The target is EIIBCA-Man from the Terrabacteria group, possibly a single domain of it: MNIVGITSCTCGIAHTYMAREKLLETGEKFGWSVKIETQGSGGVEFALTDEDINAADCVLIASDVAVSGTERFKGKPMVKVPVATAIKSPEHLLRKIEEKLGAMKK

The starting antibody Fv, numbered sequentially along each chain, is: VH: EVQLVESGGGLVQPGGSLRLSCAASGFTISGKLMHWVRQAPGKGLEWVASIYTGDGYTSYADSVKGRFTISADTSKNTAYLQMNSLRAEDTAVYYCARRGTSPSSEPNIVYWGQGTLVTVSS VL: DIQMTQSPSSLSASVGDRVTITCRASQSILNNLAWYQQKPGKAPKLLIYSASTLESGVPSRFSGSRSGTDFTLTISSLQPEDFATYYCQQNFREPWTFGQGTKVEIK

Folding the sequences together gives this model.
């Protein structure tokens, strides 16, 4: 399964990176491709490519603030959660996405 | 360069046991998902088992559950498949495998060992 | 479990022929389909992922497509090195399942 996402936090860059790391580790465990862009005071890092977005089955926004560039995700299933959800419950979060996508017909 | 080298295959009687090894080089298996995939002679590919070495999570195909145990020793950079209560239908080439590491190849299996043959016969 | 039904089981073709292999998923897998090539005595080699994207170093005569749960691998002009067995695999969810394979033989 292919997930792209954005992490961003008002509490500082550390939570933004921690959420990204948790999602990447969980992706490895599940055998998924997980690619996470960070948006913070230092700008955009780990920017998603058009290839990444095109291959994605779902977009995960793990953010406490509005994120930029969501137009590039048009037509993709989207899940929005607080950044803390990605830090504290990354496996349950990704399993819920799997359930949602597994329930889709066609 | 990533390499996976399987060993431990051979001839065994039904009900017997074998332990396969997969020695990895060119990457550290710590925090990685490792797979065993098998292929019976003249047949297709079948996923057998996986281990995530970050927390020791394992998963198995129904056909081997309760008989096979996947494990890893990160200090030896080696994954294992303990095969017990072997049956004739377990006869196959067993591959150690890992997903690609480049953005373009995830989540697909890219790295395969050479395979090791297990023959279960009286 | 998601079953992958691959057809034909074998085909005979000449160098230069257009070859088409199909794979059907028992349920939606979106674009989560890979195509592998396997030669005798060798491990499988990834050709196509995400239904239609060529792996690096794969010749452009290979292409993949999707229509719903039906997937197609096409070889536009068969070359001598393309005589092999081809497998589809879904990587949408565990257990990751393979098609039964298609052996492409020289006519």
């Amino acid at each position: 399964m292919n997930i792209v996402g954005i992490t961003s936090c008002t509490c500082g860059i550390a939570h933004t990176y921690m959420a990204r790391e948790k999602l990447l580790e969980t992706g490895e465990k599940f055998g998924w491709s997980v690619k996470i862009e960070t948006q913070g005071s230092g700008g955009v890092e780990f920017a998603l490519t058009d290839e990444d977005i095109n291959a994605a089955d779902c977009v995960l926004i793990a953010s406490d603030v509005a994120v930029s560039g969501t137009e590039r995700f048009k037509g993709k299933p989207m899940v929005k959660v607080p950044v803390a959800t990605a830090i504290k419950s990354p496996e349950h979060l990704l399993r819920k996405i799997e359930e949602k996508l597994g329930a889709m017909k066609k | 360069e990533v390499q996976l080298v399987e060993s431990g295959g051979g001839l065994v009687q039904p009900g017997g046991s074998l332990r396969l090894s997969c020695a990895a080089s060119g990457f550290t298996i710590s925090g990685k998902l490792m797979h065993w995939v098998r292929q019976a002679p003249g047949k297709g590919l079948e996923w057998v088992a996986s281990i995530y070495t970050g927390d020791g999570y394992t998963s198995y195909a129904d056909s081997v559950k309760g008989r096979f145990t996947i494990s890893a020793d990160t200090s030896k950079n080696t994954a294992y498949l303990q095969m017990n209560s072997l049956r004739a239908e377990d006869t196959a080439v067993y591959y150690c495998a890992r997903r690609g590491t480049s953005p373009s190849s995830e989540p697909n299996i890219v790295y395969w060992g050479q395979g090791t043959l297990v023959t279960v016969s009286s | 479990d998601i079953q992958m039904t691959q057809s034909p089981s074998s085909l005979s073709a000449s160098v230069g022929d257009r070859v088409t292999i199909t794979c059907r998923a028992s349920q939606s897998i979106l674009n989560n389909l890979a195509w592998y090539q396997q030669k005798p005595g060798k491990a499988p080699k990834l050709l196509i992922y995400s239904a239609s994207t060529l792996e690096s170093g794969v010749p452009s005569r290979f292409s993949g497509s999707r229509s719903g749960t039906d997937f197609t691998l096409t070889i536009s002009s068969l070359q001598p090195e393309d005589f092999a067995t081809y497998y589809c695999q879904q990587n949408f969810r565990e257990p990751w399942t393979f098609g039964q394979g298609t052996k492409v033989e020289i006519k």

All structures and changes in binding described here are predictions, not measurements.

The first design changes VH leucine 33 to methionine. This CDR-H1 leucine packs on target Lys29, and its backbone hydrogen-bonds to target Glu28. The mutation is strongly disfavored by the calculation, and no reliable complex emerges. A longer, more flexible side chain may fit less well than branched leucine. The starting design remains the reference.

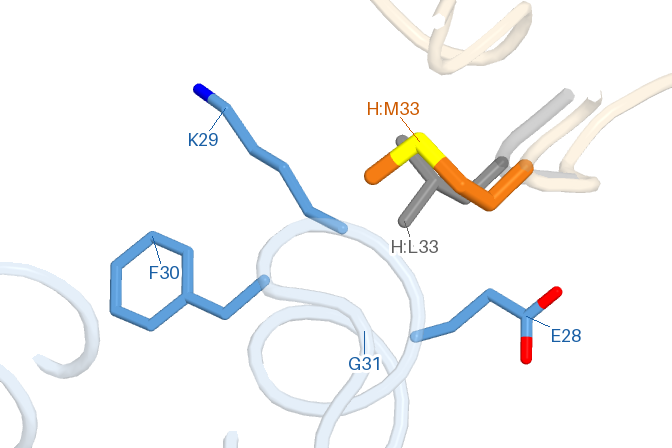
VH leucine 33 to methionine near target Glu28 and Lys29, with the old side chain gray, the new one orange and the target blue. These views use one predicted model apiece and draw its polar contacts as dashes; the description keeps to bonds found in a majority of the models.

In CDR-H2, VH tyrosine 52, which rests on target Glu28 and Lys29, is changed to glutamate. This is predicted to be very harmful, leaving the binding position uncertain. Glutamate probably cannot replace the ring's broad packing surface, and it brings negative charge toward Glu28.

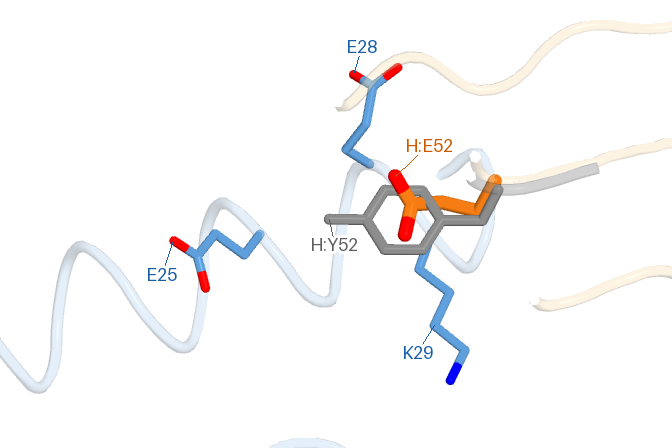
VH tyrosine 52 to glutamate, overlaid on the reference pose, near target Glu25, Glu28 and Lys29.

The next design pairs VH aspartate 55 to tryptophan with VH glutamate 106 to threonine. The aspartate packs and forms a salt bridge with target Lys29, despite lying near the like-charged target Glu91; the glutamate packs on target Ser33. The calculation strongly disfavors the pair and finds no dependable pose. Losing the salt bridge is a plausible cause, though either mutation could be responsible.

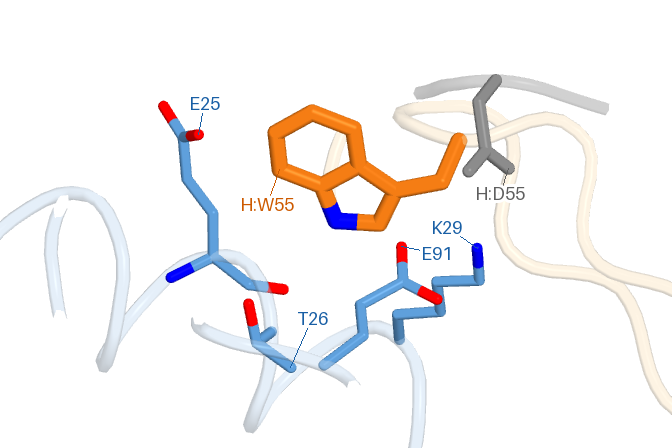
VH aspartate 55 to tryptophan, overlaid on the reference pose, near target Lys29 and Glu91.

VH glycine 31 to isoleucine is combined with VH proline 107 to leucine. The glycine grazes target Glu28, while the proline, in CDR-H3, lies against target Trp32 and Ser33. Together they are predicted to be very harmful. No convincing complex forms in the model, perhaps because both add bulk where room is limited.

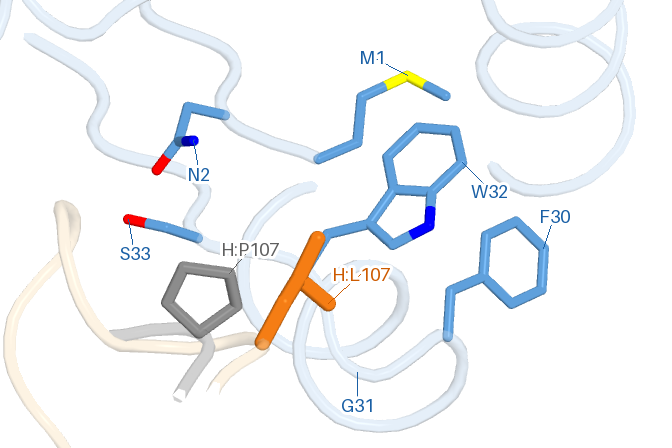
VH proline 107 to leucine, overlaid on the reference pose, near target Trp32 and Ser33.

Another design changes VH glutamate 106 to proline and VL leucine 30 to arginine. The old residues pack on target Ser33 and Asp57, respectively. This design is favored by the calculation and becomes the reference, with both mutations carried forward. VH Pro106 makes no lasting contact, whereas VL Arg30 keeps the packing on Asp57 and adds a salt bridge. Around target Glu28, VH Arg98 gains a salt bridge and VH Leu33 gains packing, while VH Arg99 loses its packing. Better charge pairing may explain the gain, but neither mutation is tested alone.

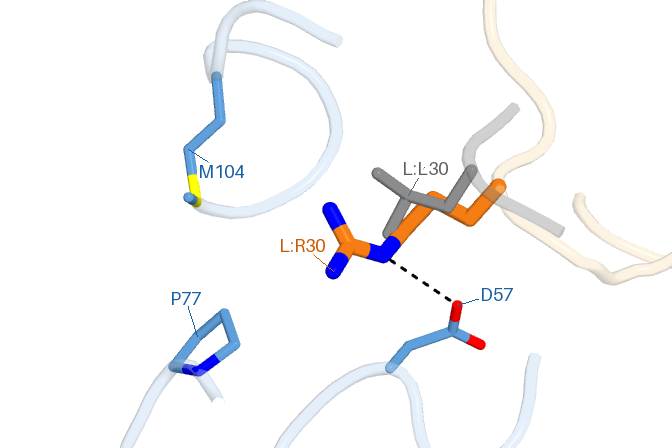
VL leucine 30 to arginine near target Asp57, Pro77 and Met104.

In CDR-L1, VL arginine 30 to alanine accompanies VL asparagine 32 to isoleucine. The arginine pairs with target Asp57, and the asparagine hydrogen-bonds to target Asn2, Asp57 and the Met1 backbone. The calculation strongly disfavors this design and cannot place it reliably. Neither new side chain can hydrogen-bond, which likely leaves this polar patch without partners.

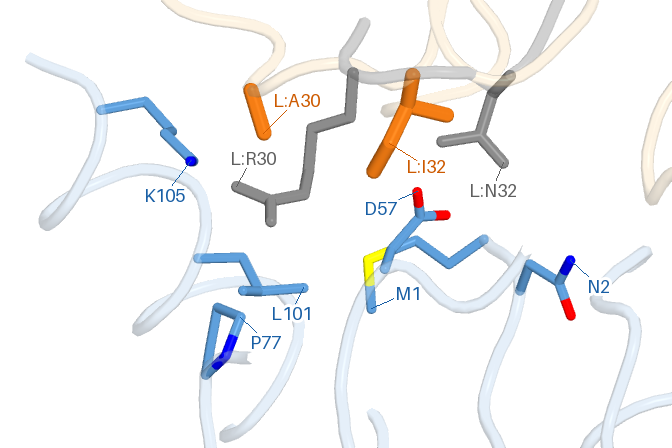
VL arginine 30 to alanine and asparagine 32 to isoleucine near target Met1, Asn2 and Asp57.

VH arginine 98, salt-bridged to target Glu28, is next changed to proline, along with VL tyrosine 49 to phenylalanine at a framework position that only brushes target Glu51. The combination is predicted to be harmful. Neither new residue holds a steady contact. Gains elsewhere, including VH Arg99 packing on target Gly31 and VL Gln27 on target Lys105, apparently fail to offset the missing salt bridge or other costs of the pair.

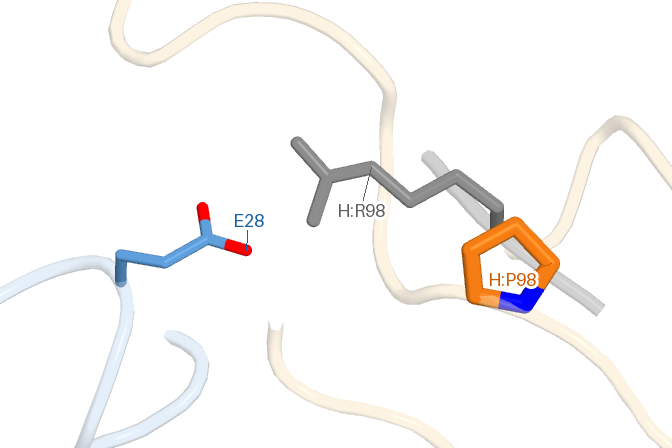
VH arginine 98 to proline near target Glu28.

The following design joins VH tyrosine 52 to glycine with VH arginine 98 to lysine. Both old residues contact target Glu28, and the tyrosine also covers target Lys29. The pair is strongly disfavored by the calculation, with no trustworthy pose. Lysine preserves the charge, so the missing ring is the likelier cause, in keeping with the earlier glutamate result.

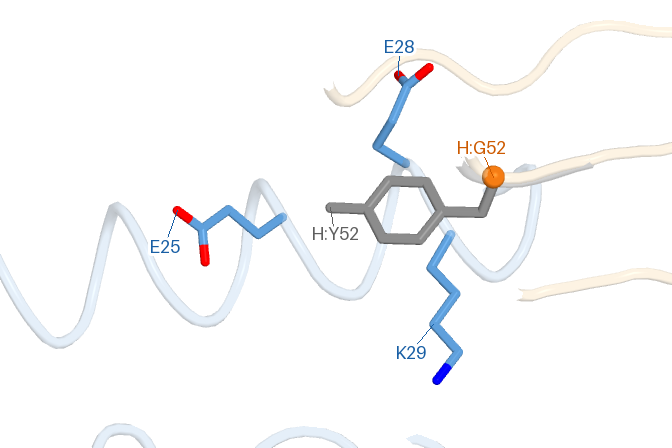
VH tyrosine 52 to glycine, overlaid on the reference pose, near target Glu25, Glu28 and Lys29.

VH tyrosine 57 to arginine alters another ring that packs on target Lys29. It is predicted to be very harmful, and the complex is left unresolved. Tyrosine may fit the lysine's hydrocarbon stem particularly well, whereas arginine sets one positive charge beside another.

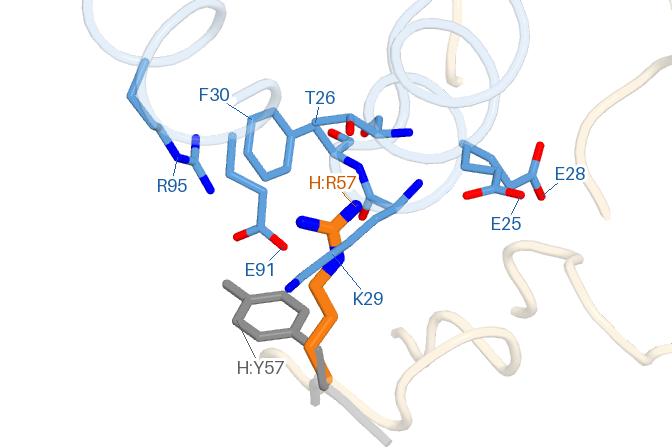
VH tyrosine 57 to arginine, overlaid on the reference pose, near target Lys29, Glu91 and Arg95.

VH aspartate 55 to asparagine and VH tyrosine 57 to isoleucine together change a salt-bridge partner and a packing partner of target Lys29. The calculation strongly disfavors them and yields no firm pose. Neutral asparagine should ease repulsion from target Glu91, but the lost charge pair, the lost ring or both seem to matter more.

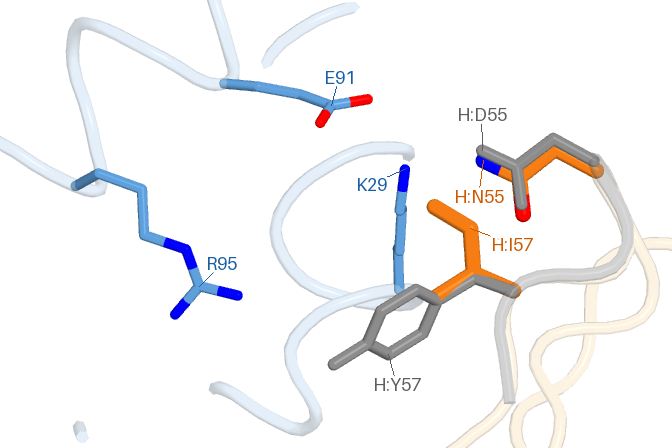
VH aspartate 55 to asparagine and tyrosine 57 to isoleucine, overlaid on the reference pose, near target Lys29, Glu91 and Arg95.

A further design combines VH aspartate 55 to serine with VL arginine 30 to leucine. The old residues form salt bridges with target Lys29 and Asp57, respectively. This is predicted to be very harmful, and no clear binding mode remains. Since the starting design tolerates VL Leu30, suspicion falls more on the loss of VH Asp55.

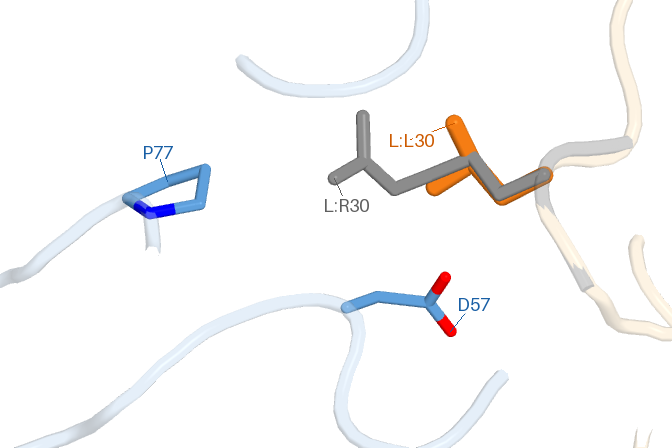
VL arginine 30 to leucine, overlaid on the reference pose, near target Asp57 and Pro77.

VH lysine 32, which makes only glancing contact with target Glu28, is changed to phenylalanine. The mutation is strongly disfavored by the calculation, and the pose becomes unreliable. So slight a contact does not explain the result; the lysine may support the loop or supply useful positive charge.

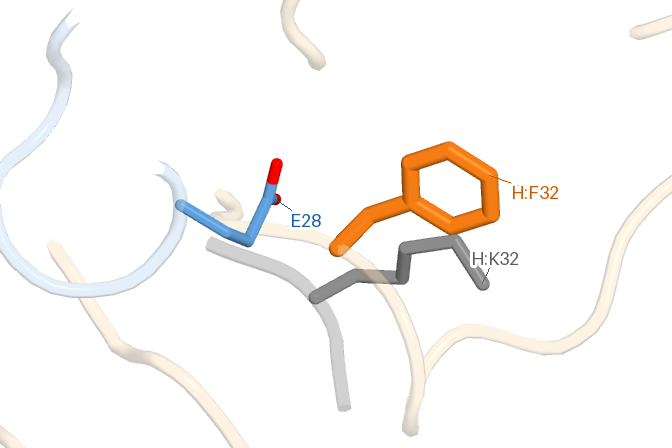
VH lysine 32 to phenylalanine, overlaid on the reference pose, near target Glu28.

VH proline 107 to alanine revisits the residue lying against target Trp32 and Ser33. It is predicted to be very helpful, and this design becomes the reference. Alanine still packs on Trp32, and its backbone now hydrogen-bonds to Ser33. It probably suits this site by offering the backbone NH that proline lacks without leucine's bulk. VL Phe92 and Arg93 also gain packing on target Ala103, although VL Asn32 loses its bond to target Asn2 and VH Lys65 approaches the like-charged target Lys105.

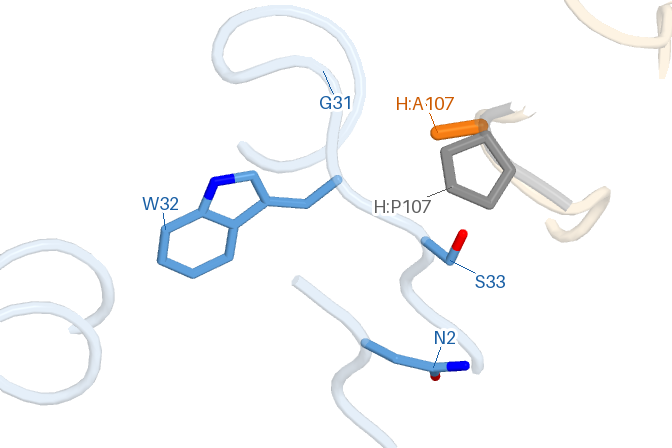
VH proline 107 to alanine near target Trp32 and Ser33.

VH alanine 107 to proline is then paired with VL arginine 30 to isoleucine. The alanine contacts target Trp32 and Ser33, and the arginine now simply packs on target Asp57. The calculation disfavors this design. Both new residues pack on the same partners, but the backbone bond to Ser33 disappears, as do the VL Thr53 bond to target Glu51 and VL Phe92 packing on target Ala103. This fits a role for the backbone at VH 107, though isoleucine may contribute.

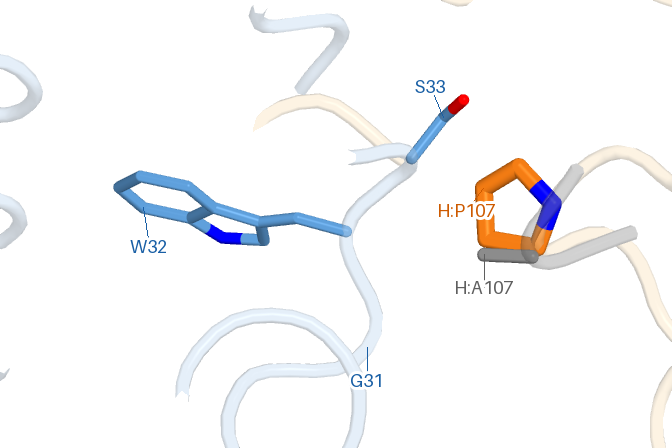
VH alanine 107 to proline near target Gly31, Trp32 and Ser33.

VH tyrosine 57 to tryptophan is tested with VH proline 103 to methionine. The old residues pack on target Lys29 and Leu24, respectively. The pair is predicted to be very harmful. Tryptophan still reaches Lys29, but methionine finds no stable partner, the pose shifts, and the hydrogen bonds to target Ser33 and Glu51 are lost. A larger ring or a looser CDR-H3 could each disturb the fit.

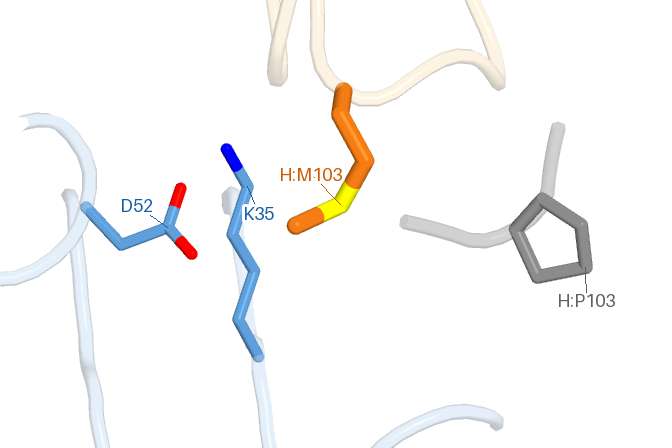
VH proline 103 to methionine near target Lys35 and Asp52, with the reference overlaid on the new pose.

The best design carries VH glutamate 106 to proline, VH proline 107 to alanine and VL leucine 30 to arginine. It is strongly favored over the start by the calculation, with a confidently modelled interface: VH: EVQLVESGGGLVQPGGSLRLSCAASGFTISGKLMHWVRQAPGKGLEWVASIYTGDGYTSYADSVKGRFTISADTSKNTAYLQMNSLRAEDTAVYYCARRGTSPSSPANIVYWGQGTLVTVSS VL: DIQMTQSPSSLSASVGDRVTITCRASQSIRNNLAWYQQKPGKAPKLLIYSASTLESGVPSRFSGSRSGTDFTLTISSLQPEDFATYYCQQNFREPWTFGQGTKVEIK

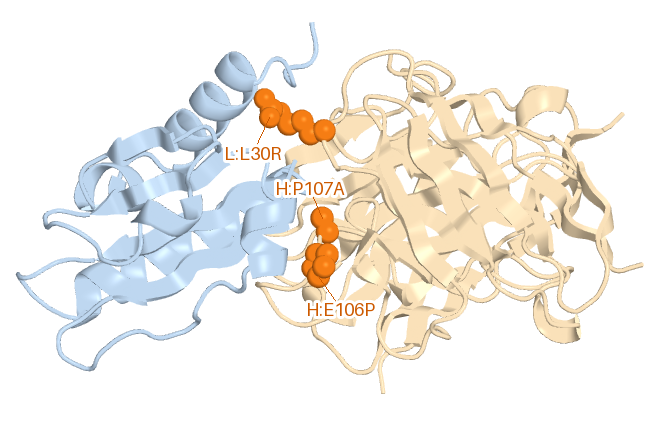
The final complex, with the target pale blue, the binder pale orange and the mutated side chains as orange spheres.

Against this target, the predictions favor a close fit around the helical residues Glu28 and Lys29: leucine at VH 33 and tyrosines at VH 52 and 57 for packing, aspartate at VH 55 for Lys29, and arginines at VH 98 and 99 for Glu28. Beside target Trp32 and Ser33, they favor a small VH 107 with its backbone free to hydrogen-bond. Target Asp57 and Met1 appear best served by polar partners, VL Arg30 and Asn32, while VL Phe92 and Arg93 pack near the target's C-terminus. The changes to avoid, on these predictions, are replacing the CDR-H2 tyrosines, removing the salt bridges to Glu28 and Lys29, and putting bulky hydrophobic residues at VH 31 or 32, although several of these are tested only in pairs.